The bacterial toxin BrnT presents a binder with two kinds of chemistry side by side: a β-sheet edge with free backbone groups and hydrophobic side chains, and a border rich in acidic residues. A partner has to cover the first without stranding the charges of the second away from water.

The target sequence is: MKFAWDEEKNATNMQKHGFDFADGEDLFDGQSPFLVAADEDDDHGEDRWRGIGVIQGRVVVAVFTEREPDIIRFISLRKANQQERRAYEEAIKDELGPH

The starting design is a 91-residue minibinder: GPEVYLIVFPKNNSDKDRLRISKYIVEKAKEHGVKLSRFFWNNIIDVLKSIKDSPELKKERKELKEEIIKEFEKSKSKNTRKRVEKIKKLQ

Predicted complex (target, then binder):
């Protein structure tokens, strides 16, 4: 699995949200639960995904696309708000299984 | 409609739990008509490979493969069809 992004958008994301897109790679390492939903259908011919997971003990929201063969392309990465954090905690608590 | 989040659990889960989660993901995608990302498909494929020789899980593994093929092989998504073809080729 490989990761990619627009460097100008990464600079903006770090300035606005305090996350380097490289930090988002931790969402995909299989060490913690990661929730994913479709964000939009077919933006510029590519599916867009929204993920909620944990980076360094913080619940975060990532928006990303996928490219062949197995490339994750980050669009945004930010701290989850209180409502999103609660939704994450509730979803992993009871719905889909034990650790 | 409401957002449908699908969960990817840590790799250190048991084979039985990983298969159960894979079945749940497929059921939810079918029920809600939602696409699965390549990340989810690759995780499902990895589970199917890892339990290939499990006598305890052989029946459920076969049933999951058959359900995926039945429900997704004619998907409008090229990514989905490509992943289903990989699953069809699994021993």
């Amino acid at each position: 699995m490989k990761f990619a992004w627009d460097e100008e958008k990464n600079a903006t994301n770090m300035q606005k949200h305090g996350f380097d897109f490289a930090d988002g790679e931790d969402l995909f390492d299989g060490q913690s639960p990661f929730l994913v939903a479709a964000d939009e259908d077919d933006d510029h011919g590519e599916d867009r995904w929204r993920g909620i997971g944990v980076i360094q003990g913080r619940v975060v929201v990532a928006v990303f696309t996928e490219r062949e063969p197995d490339i994750i392309r980050f669009i945004s990465l930010r701290k989850a708000n209180q409502q999103e954090r609660r939704a994450y905690e509730e979803a992993i608590k009871d719905e889909l299984g034990p650790h | 409609g409401p957002e449908v989040y699908l969960i990817v659990f840590p790799k250190n889960n048991s084979d039985k739990d990983r298969l159960r989660i894979s079945k749940y993901i497929v059921e939810k995608a079918k029920e809600h008509g939602v696409k699965l990302s390549r990340f989810f498909w690759n995780n499902i494929i990895d589970v199917l490979k890892s339990i290939k020789d499990s006598p305890e899980l052989k029946k459920e593994r076969k049933e999951l493969k058959e359900e995926i093929i039945k429900e997704f092989e004619k998907s409008k998504s090229k990514n989905t069809r490509k992943r289903v073809e990989k699953i069809k080729k699994l021993q």

All structures and outcomes here are computed predictions, with no experiment to confirm them.

In the starting model, binder Leu6 and Val8 pair backbone to backbone with target Val36 and Phe34. Arg38 and Phe39, at the head of the binder's second helix, hydrogen-bond through their backbone to target Glu66, and salt bridges flank these regions. All edits are to the binder. Each mutant is compared with the parent sequence, meaning the best design so far, and its edits carry forward only if it improves on that parent.

Ser37 to Phe with Lys82 to Gly is predicted to bind more loosely than the parent sequence. Ser37, in the loop before the second helix, rests against target Trp49, while Lys82 in the fourth helix forms a salt bridge with target Glu68. The mutant cannot be placed reliably, so crowding by the ring and loss of the charge are both plausible causes.

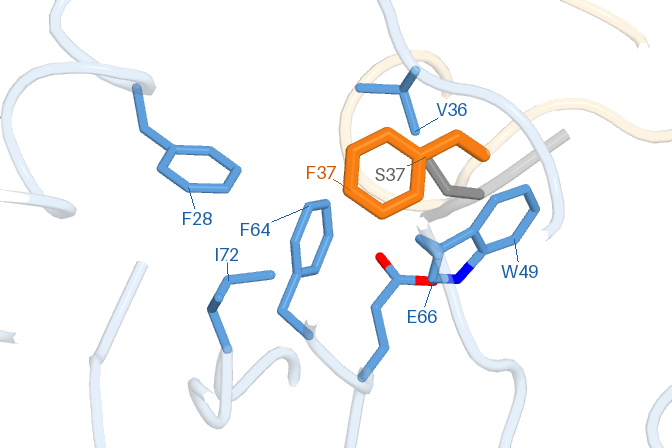
Ser37 to Phe is shown near target Val36, Trp49 and Glu66, with the old side chain gray, the new one orange and target residues blue. Throughout, dashed lines are the polar contacts of just the one model drawn; the description keeps to bonds found in a majority of the models.

The form carrying Tyr24 to Lys and Phe39 to Leu performs better in the prediction and becomes the parent sequence. Phe39 lies against target Met1, Phe28 and Phe34; leucine meets Phe28 and Phe64 and keeps the backbone bond to Glu66. In the first helix, Tyr24 has no stable partner, whereas lysine grazes target Asp94 and Glu95. Either a better hydrophobic fit or the complementary charge could be responsible.

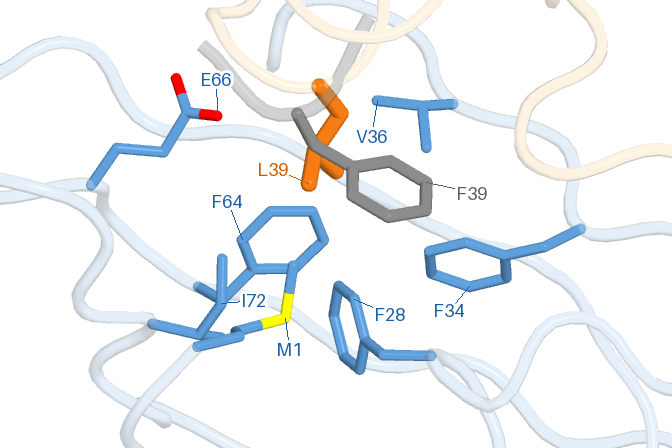
Phe39 to Leu is shown among target Met1, Phe28, Phe34 and Phe64.

Ile7 to Tyr with Arg20 to His is judged far worse in modelled binding. Ile7, on the binder's strand, contacts target Leu35, Glu95 and Leu96, and Arg20 in the first helix just reaches Glu95. No dependable complex emerges. Tyrosine may be too large for this space, or histidine may give up a useful attraction to the acid.

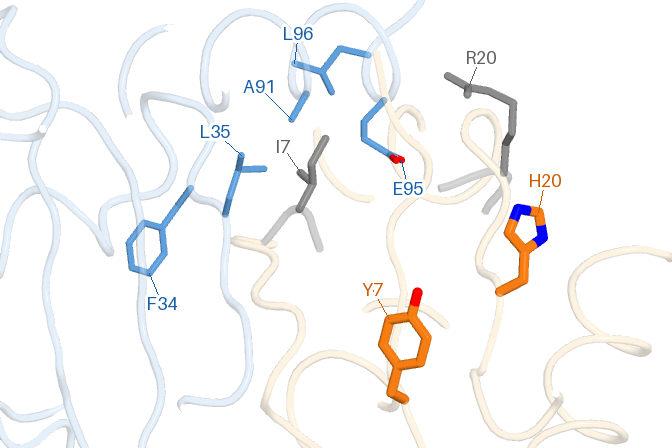
Ile7 to Tyr and Arg20 to His are laid onto the parent's pose beside target Leu35, Glu95 and Leu96.

Asn42 to His is expected to bind far more loosely. The asparagine, in the second helix, hydrogen-bonds to target Asp70, and this edit alone leaves the binder without a convincing placement. Histidine can also form hydrogen bonds, so the trouble probably lies in the shape of the side chain.

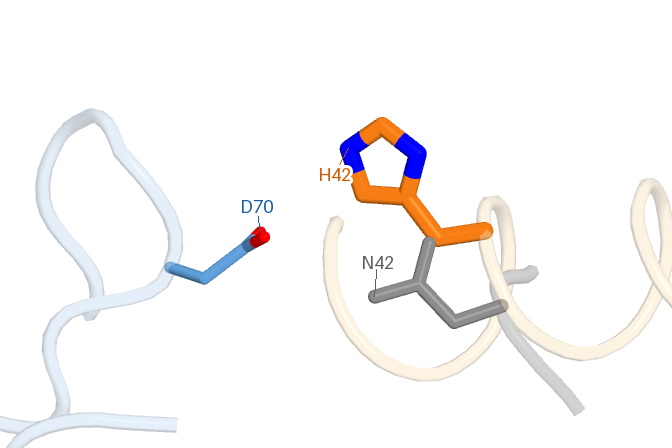
Asn42 to His is shown beside target Asp70.

Against the target, the mutant with Arg20 to Lys and Arg38 to Tyr is computed to perform far worse. Arg20 only brushes target Glu95, but Arg38 lies along target Glu66 and Glu68, bonds to the backbone of Arg67 and pairs its charge with Glu68. The mutant's position is uncertain. A rigid ring at this polar patch is the more drastic change, though the two edits are not separated here.

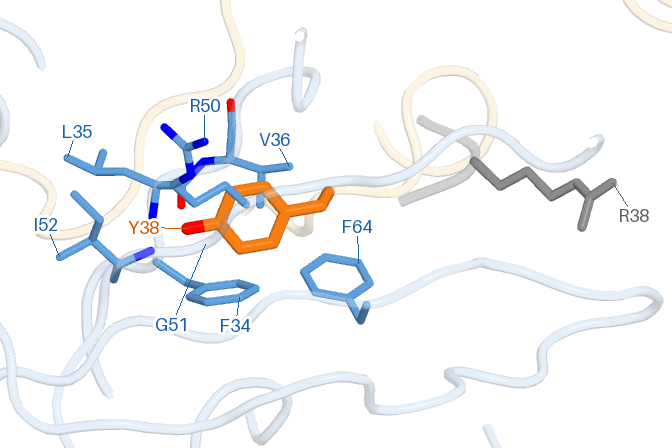
Arg38 to Tyr is laid onto the parent's pose, with target Phe34, Val36, Arg50 and Phe64 drawn.

Arg38 to Asn is judged far better in predicted binding and is carried forward. Asparagine keeps the backbone bond and close contact with target Glu66 while releasing Arg67 and Glu68. Binder Arg83 now forms a salt bridge with target Glu68, and binder Phe9 and Lys11 reach target Gly30 and Leu96, respectively. A short polar side chain may suit the start of this helix better, even at the cost of its own salt bridge.

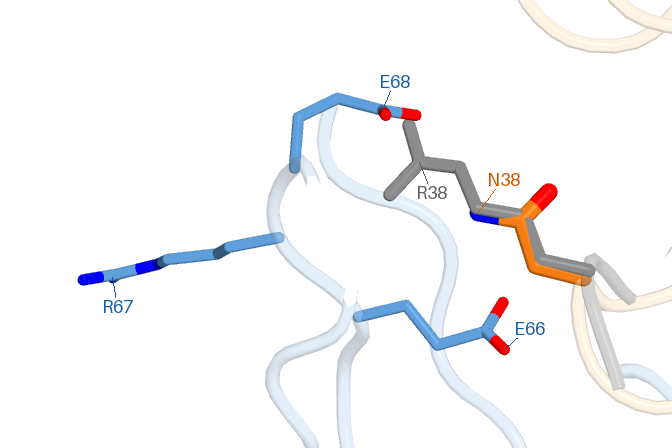
Arg38 to Asn is shown with target Glu66, Arg67 and Glu68.

Gly1 to Glu with Glu3 to Arg is predicted to be about indistinguishable from the parent sequence, which stays. Position 1 skims target Glu40 either way. Arg3 trades the salt bridge with target Arg50 for one with Asp39, yet remains close to Arg50's like charge. Gains and losses in this terminal loop may cancel, or may simply matter little.

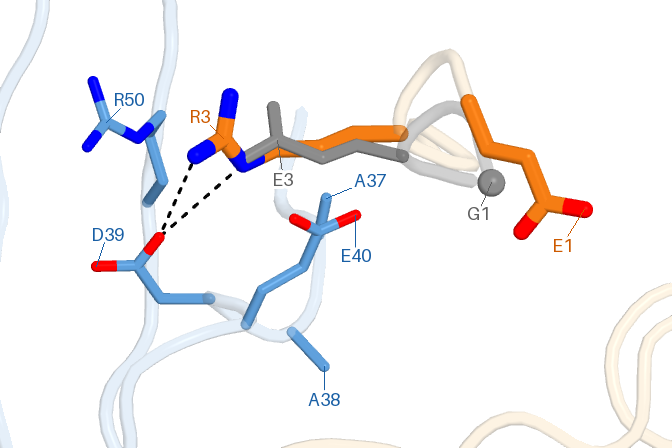
Gly1 to Glu and Glu3 to Arg are shown near target Asp39, Glu40 and Arg50.

The form with Leu6 to Phe and Ser37 to Arg performs far worse in the model. Leu6 pairs with the backbone of target Val36 and Ser37 adjoins target Trp49, but the mutant finds no trustworthy arrangement. Both large replacements for Ser37 accompany a decline, which suggests limited room there, although neither is tested alone.

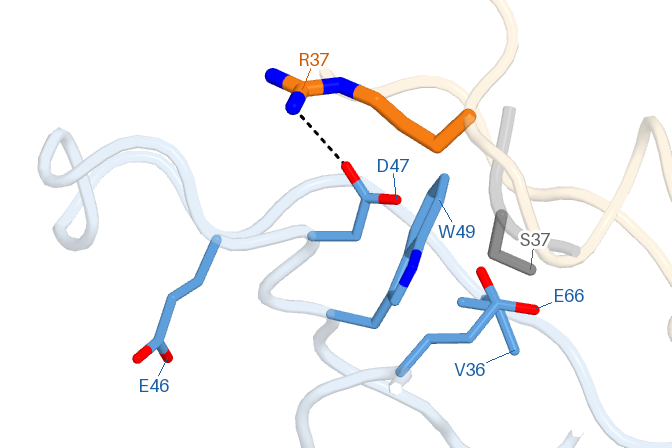
Ser37 to Arg is shown near target Asp47, Trp49 and Glu66.

Set against the parent sequence, Leu6 to Ile with Arg83 to Lys is judged far worse in computed binding. Ile6 keeps the backbone pairing and adds contact with target Val36, but binder Tyr5 and Val8 lose their hold on that valine, and Tyr5 also leaves target Ile52. In the fourth helix, Lys83 does not maintain arginine's bridge to target Glu68. Either loss may outweigh the polar contacts gained elsewhere.

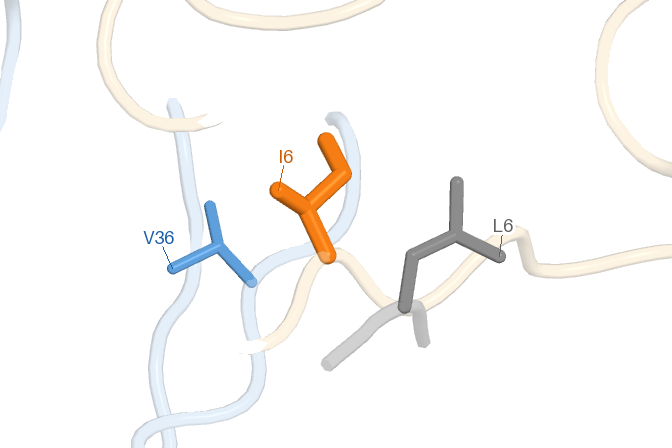
Leu6 to Ile is shown against target Val36.

Tyr5 to Met with Phe9 to Tyr is predicted to bind far more loosely. These residues flank the binder's strand, with Tyr5 covering target Leu35, Val36, Ala37, Arg50 and Ile52, and Phe9 meeting target Phe28, Gly30 and Phe34. In the mutant the binder shifts, so that Met5 lies against target Glu95 and Tyr9 only skims Leu35 through Ala37. Losing the ring at position 5 may remove an anchor, though either edit could drive the move.

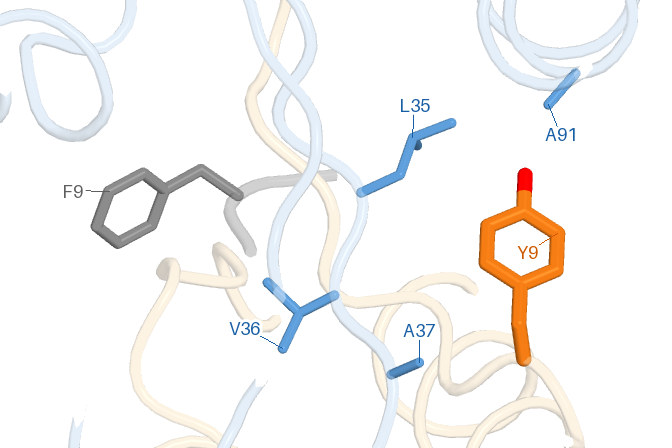
Phe9 to Tyr is shown near target Leu35, Val36 and Ala37, with the parent laid onto the new pose.

The mutant with Glu3 to Asn and Phe9 to Gln is expected to perform on a par with the parent sequence and is not kept. Asn3 loses the salt bridge to target Arg50, and Gln9 holds none of phenylalanine's contacts. Neither original side chain appears essential, which points toward position 5 as the cause of the preceding decline.

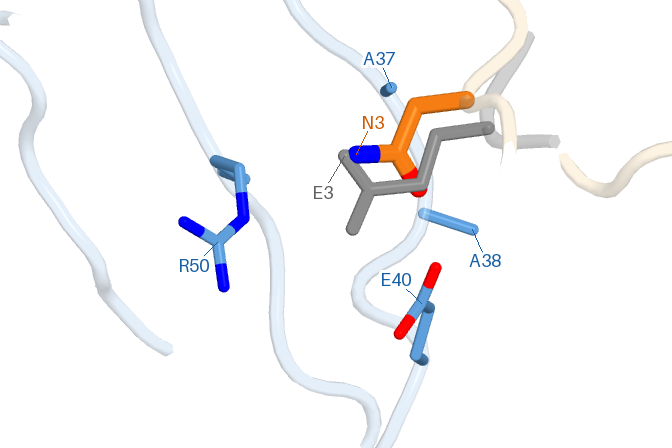
Glu3 to Asn is shown near target Ala37, Ala38 and Arg50.

Glu3 to Asp with Ile21 to Arg is judged better in modelled binding and becomes the parent sequence. The shorter acid retains the bridge to target Arg50. Ile21 in the first helix has no lasting target contact, whereas arginine just reaches target Glu95. Binder Phe9 moves from target Phe28 and Gly30 to Glu95, and binder Pro10 settles against target Gln31 and Ser32. Added positive charge near the acidic helix may help, but neither edit is isolated.

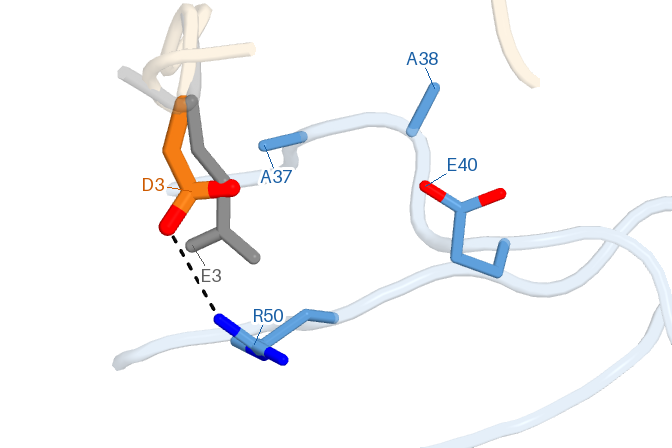
Glu3 to Asp is shown with target Ala37, Glu40 and Arg50.

Asn38 to Tyr is predicted to bind far more loosely. Asparagine sits against target Glu66 and bonds to it through the backbone, whereas the tyrosine mutant settles into no reliable complex. This single edit supports the earlier suspicion that a bulky ring fits poorly at the head of the second helix.

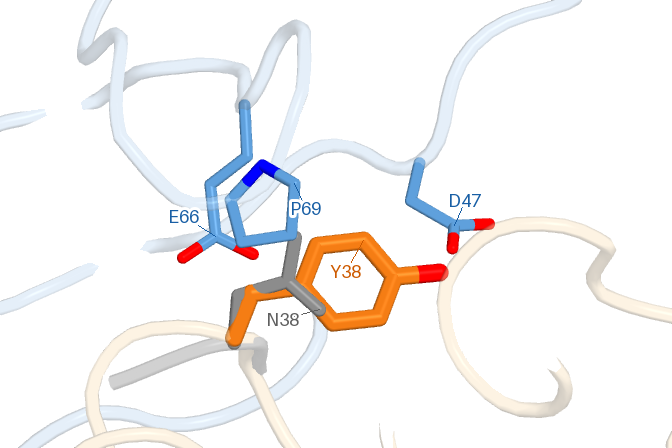
Asn38 to Tyr is shown near target Asp47, Glu66 and Pro69.

The Tyr5 to Glu form is computed to perform far worse than the parent sequence. Tyrosine spreads over target Leu35, Val36, Ala37 and Ile52, while glutamate makes only glancing contact with Leu35 and Val36. The bridge from binder Asp3 to target Arg50 also disappears. A carboxylate is costly to remove from water and is probably a poor cover for this hydrophobic patch.

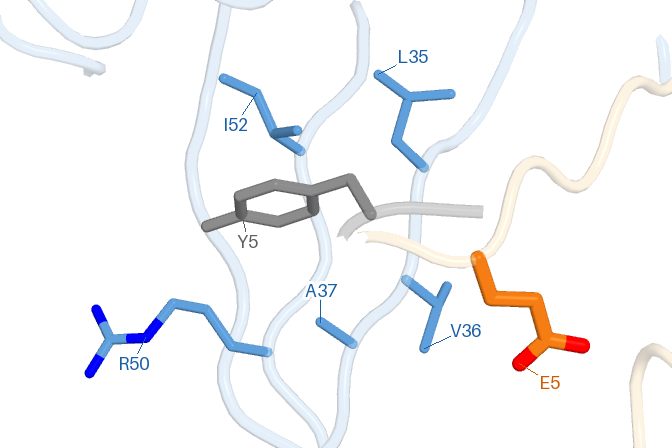
Tyr5 to Glu is shown against target Leu35, Val36, Ala37 and Ile52.

Asn38 to Met with Phe40 to Leu is judged worse in predicted binding. Met38 keeps the backbone bond to target Glu66 and extends over Arg67 and Glu68, while Leu40, also in the second helix, touches target Val36 as phenylalanine does. Binder Ser37 loses a hydrogen bond to target Glu66. A nonpolar chain among charged residues may be the drawback, though the smaller side chain at position 40 could contribute.

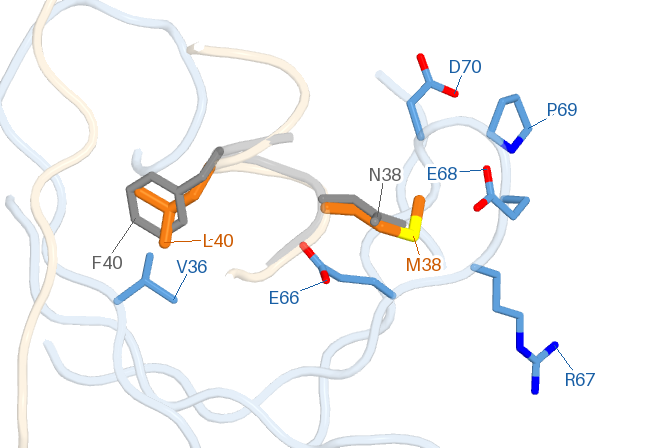
Asn38 to Met and Phe40 to Leu are shown with target Val36, Glu66, Arg67 and Glu68.

Lys24 to Arg with Asn42 to Val is expected to bind far more loosely. In the parent sequence, Lys24 only grazes target Glu95 and Asn42 only grazes target Pro69, so these contacts do not explain why the mutant cannot be placed with confidence. Position 42 is the likelier cause, since histidine there also does badly and β-branched valine tends to sit poorly in a helix.

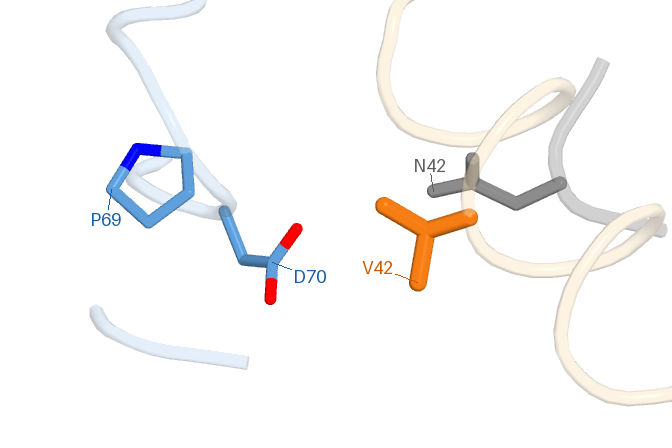
Asn42 to Val is shown beside target Pro69 and Asp70.

The mutant with Pro10 to Leu and Lys35 to Arg, both loop edits, performs worse in the prediction. Pro10 nestles against target Gln31, Ser32 and Pro33; leucine keeps none of these contacts, and binder Lys11 loses its backbone bond to target Gly30. Arg35 preserves lysine's bridge to target Asp47, adds another to Asp42 and reaches Trp49. The losses around position 10 probably outweigh those gains.

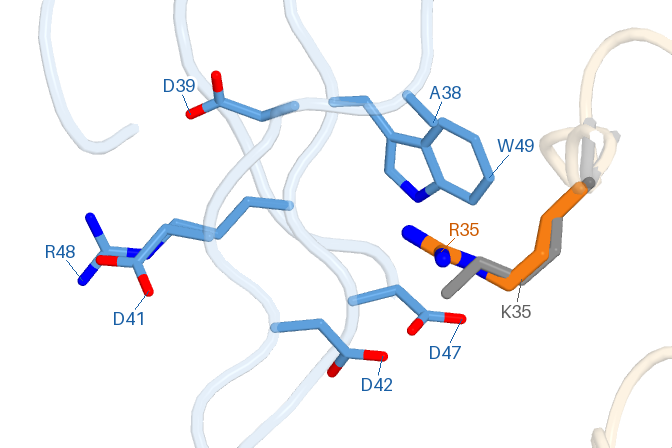
Lys35 to Arg is shown with target Asp42, Asp47 and Trp49.

The best design overall carries Glu3 to Asp, Ile21 to Arg, Tyr24 to Lys, Arg38 to Asn and Phe39 to Leu. Its interface is modelled with confidence, and it is predicted to bind far better than the starting design.

Its sequence is: GPDVYLIVFPKNNSDKDRLRRSKKIVEKAKEHGVKLSNLFWNNIIDVLKSIKDSPELKKERKELKEEIIKEFEKSKSKNTRKRVEKIKKLQ

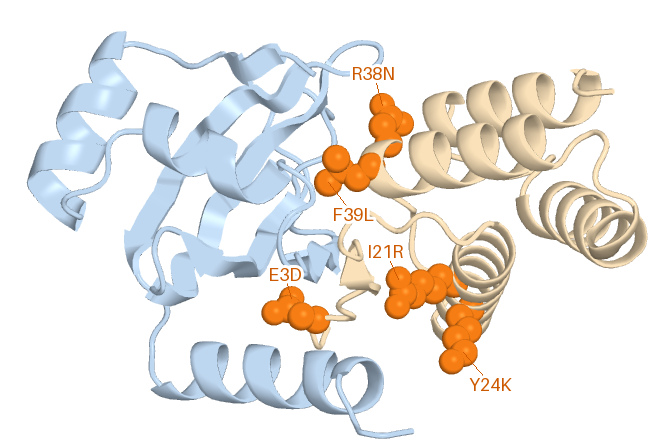
The final complex is shown with the target pale blue, the binder pale orange and the side chains that differ from the start as orange spheres.

The predictions favor a binder that holds this target in two places. At the sheet edge, positions 6 and 8 pair with the backbone of target Val36 and Phe34, and tyrosine at position 5 covers the hydrophobic patch around target Leu35 and Ile52. Binder Leu6, Ile7 and Pro10 look worth keeping, although each is changed only alongside another edit. At target Glu66, the model prefers a short polar asparagine at position 38 and appears to want a small residue at 37, with leucine at 39 among the target's phenylalanines and asparagine retained at 42.

Around the rim, positive charges at positions 21 and 24, facing target Glu95, accompany predicted gains without being isolated, and position 3 seems tolerant. The predictions argue most clearly against an acid at position 5, tyrosine at 38 and histidine at 42, and more tentatively against bulky side chains at 7 and 37.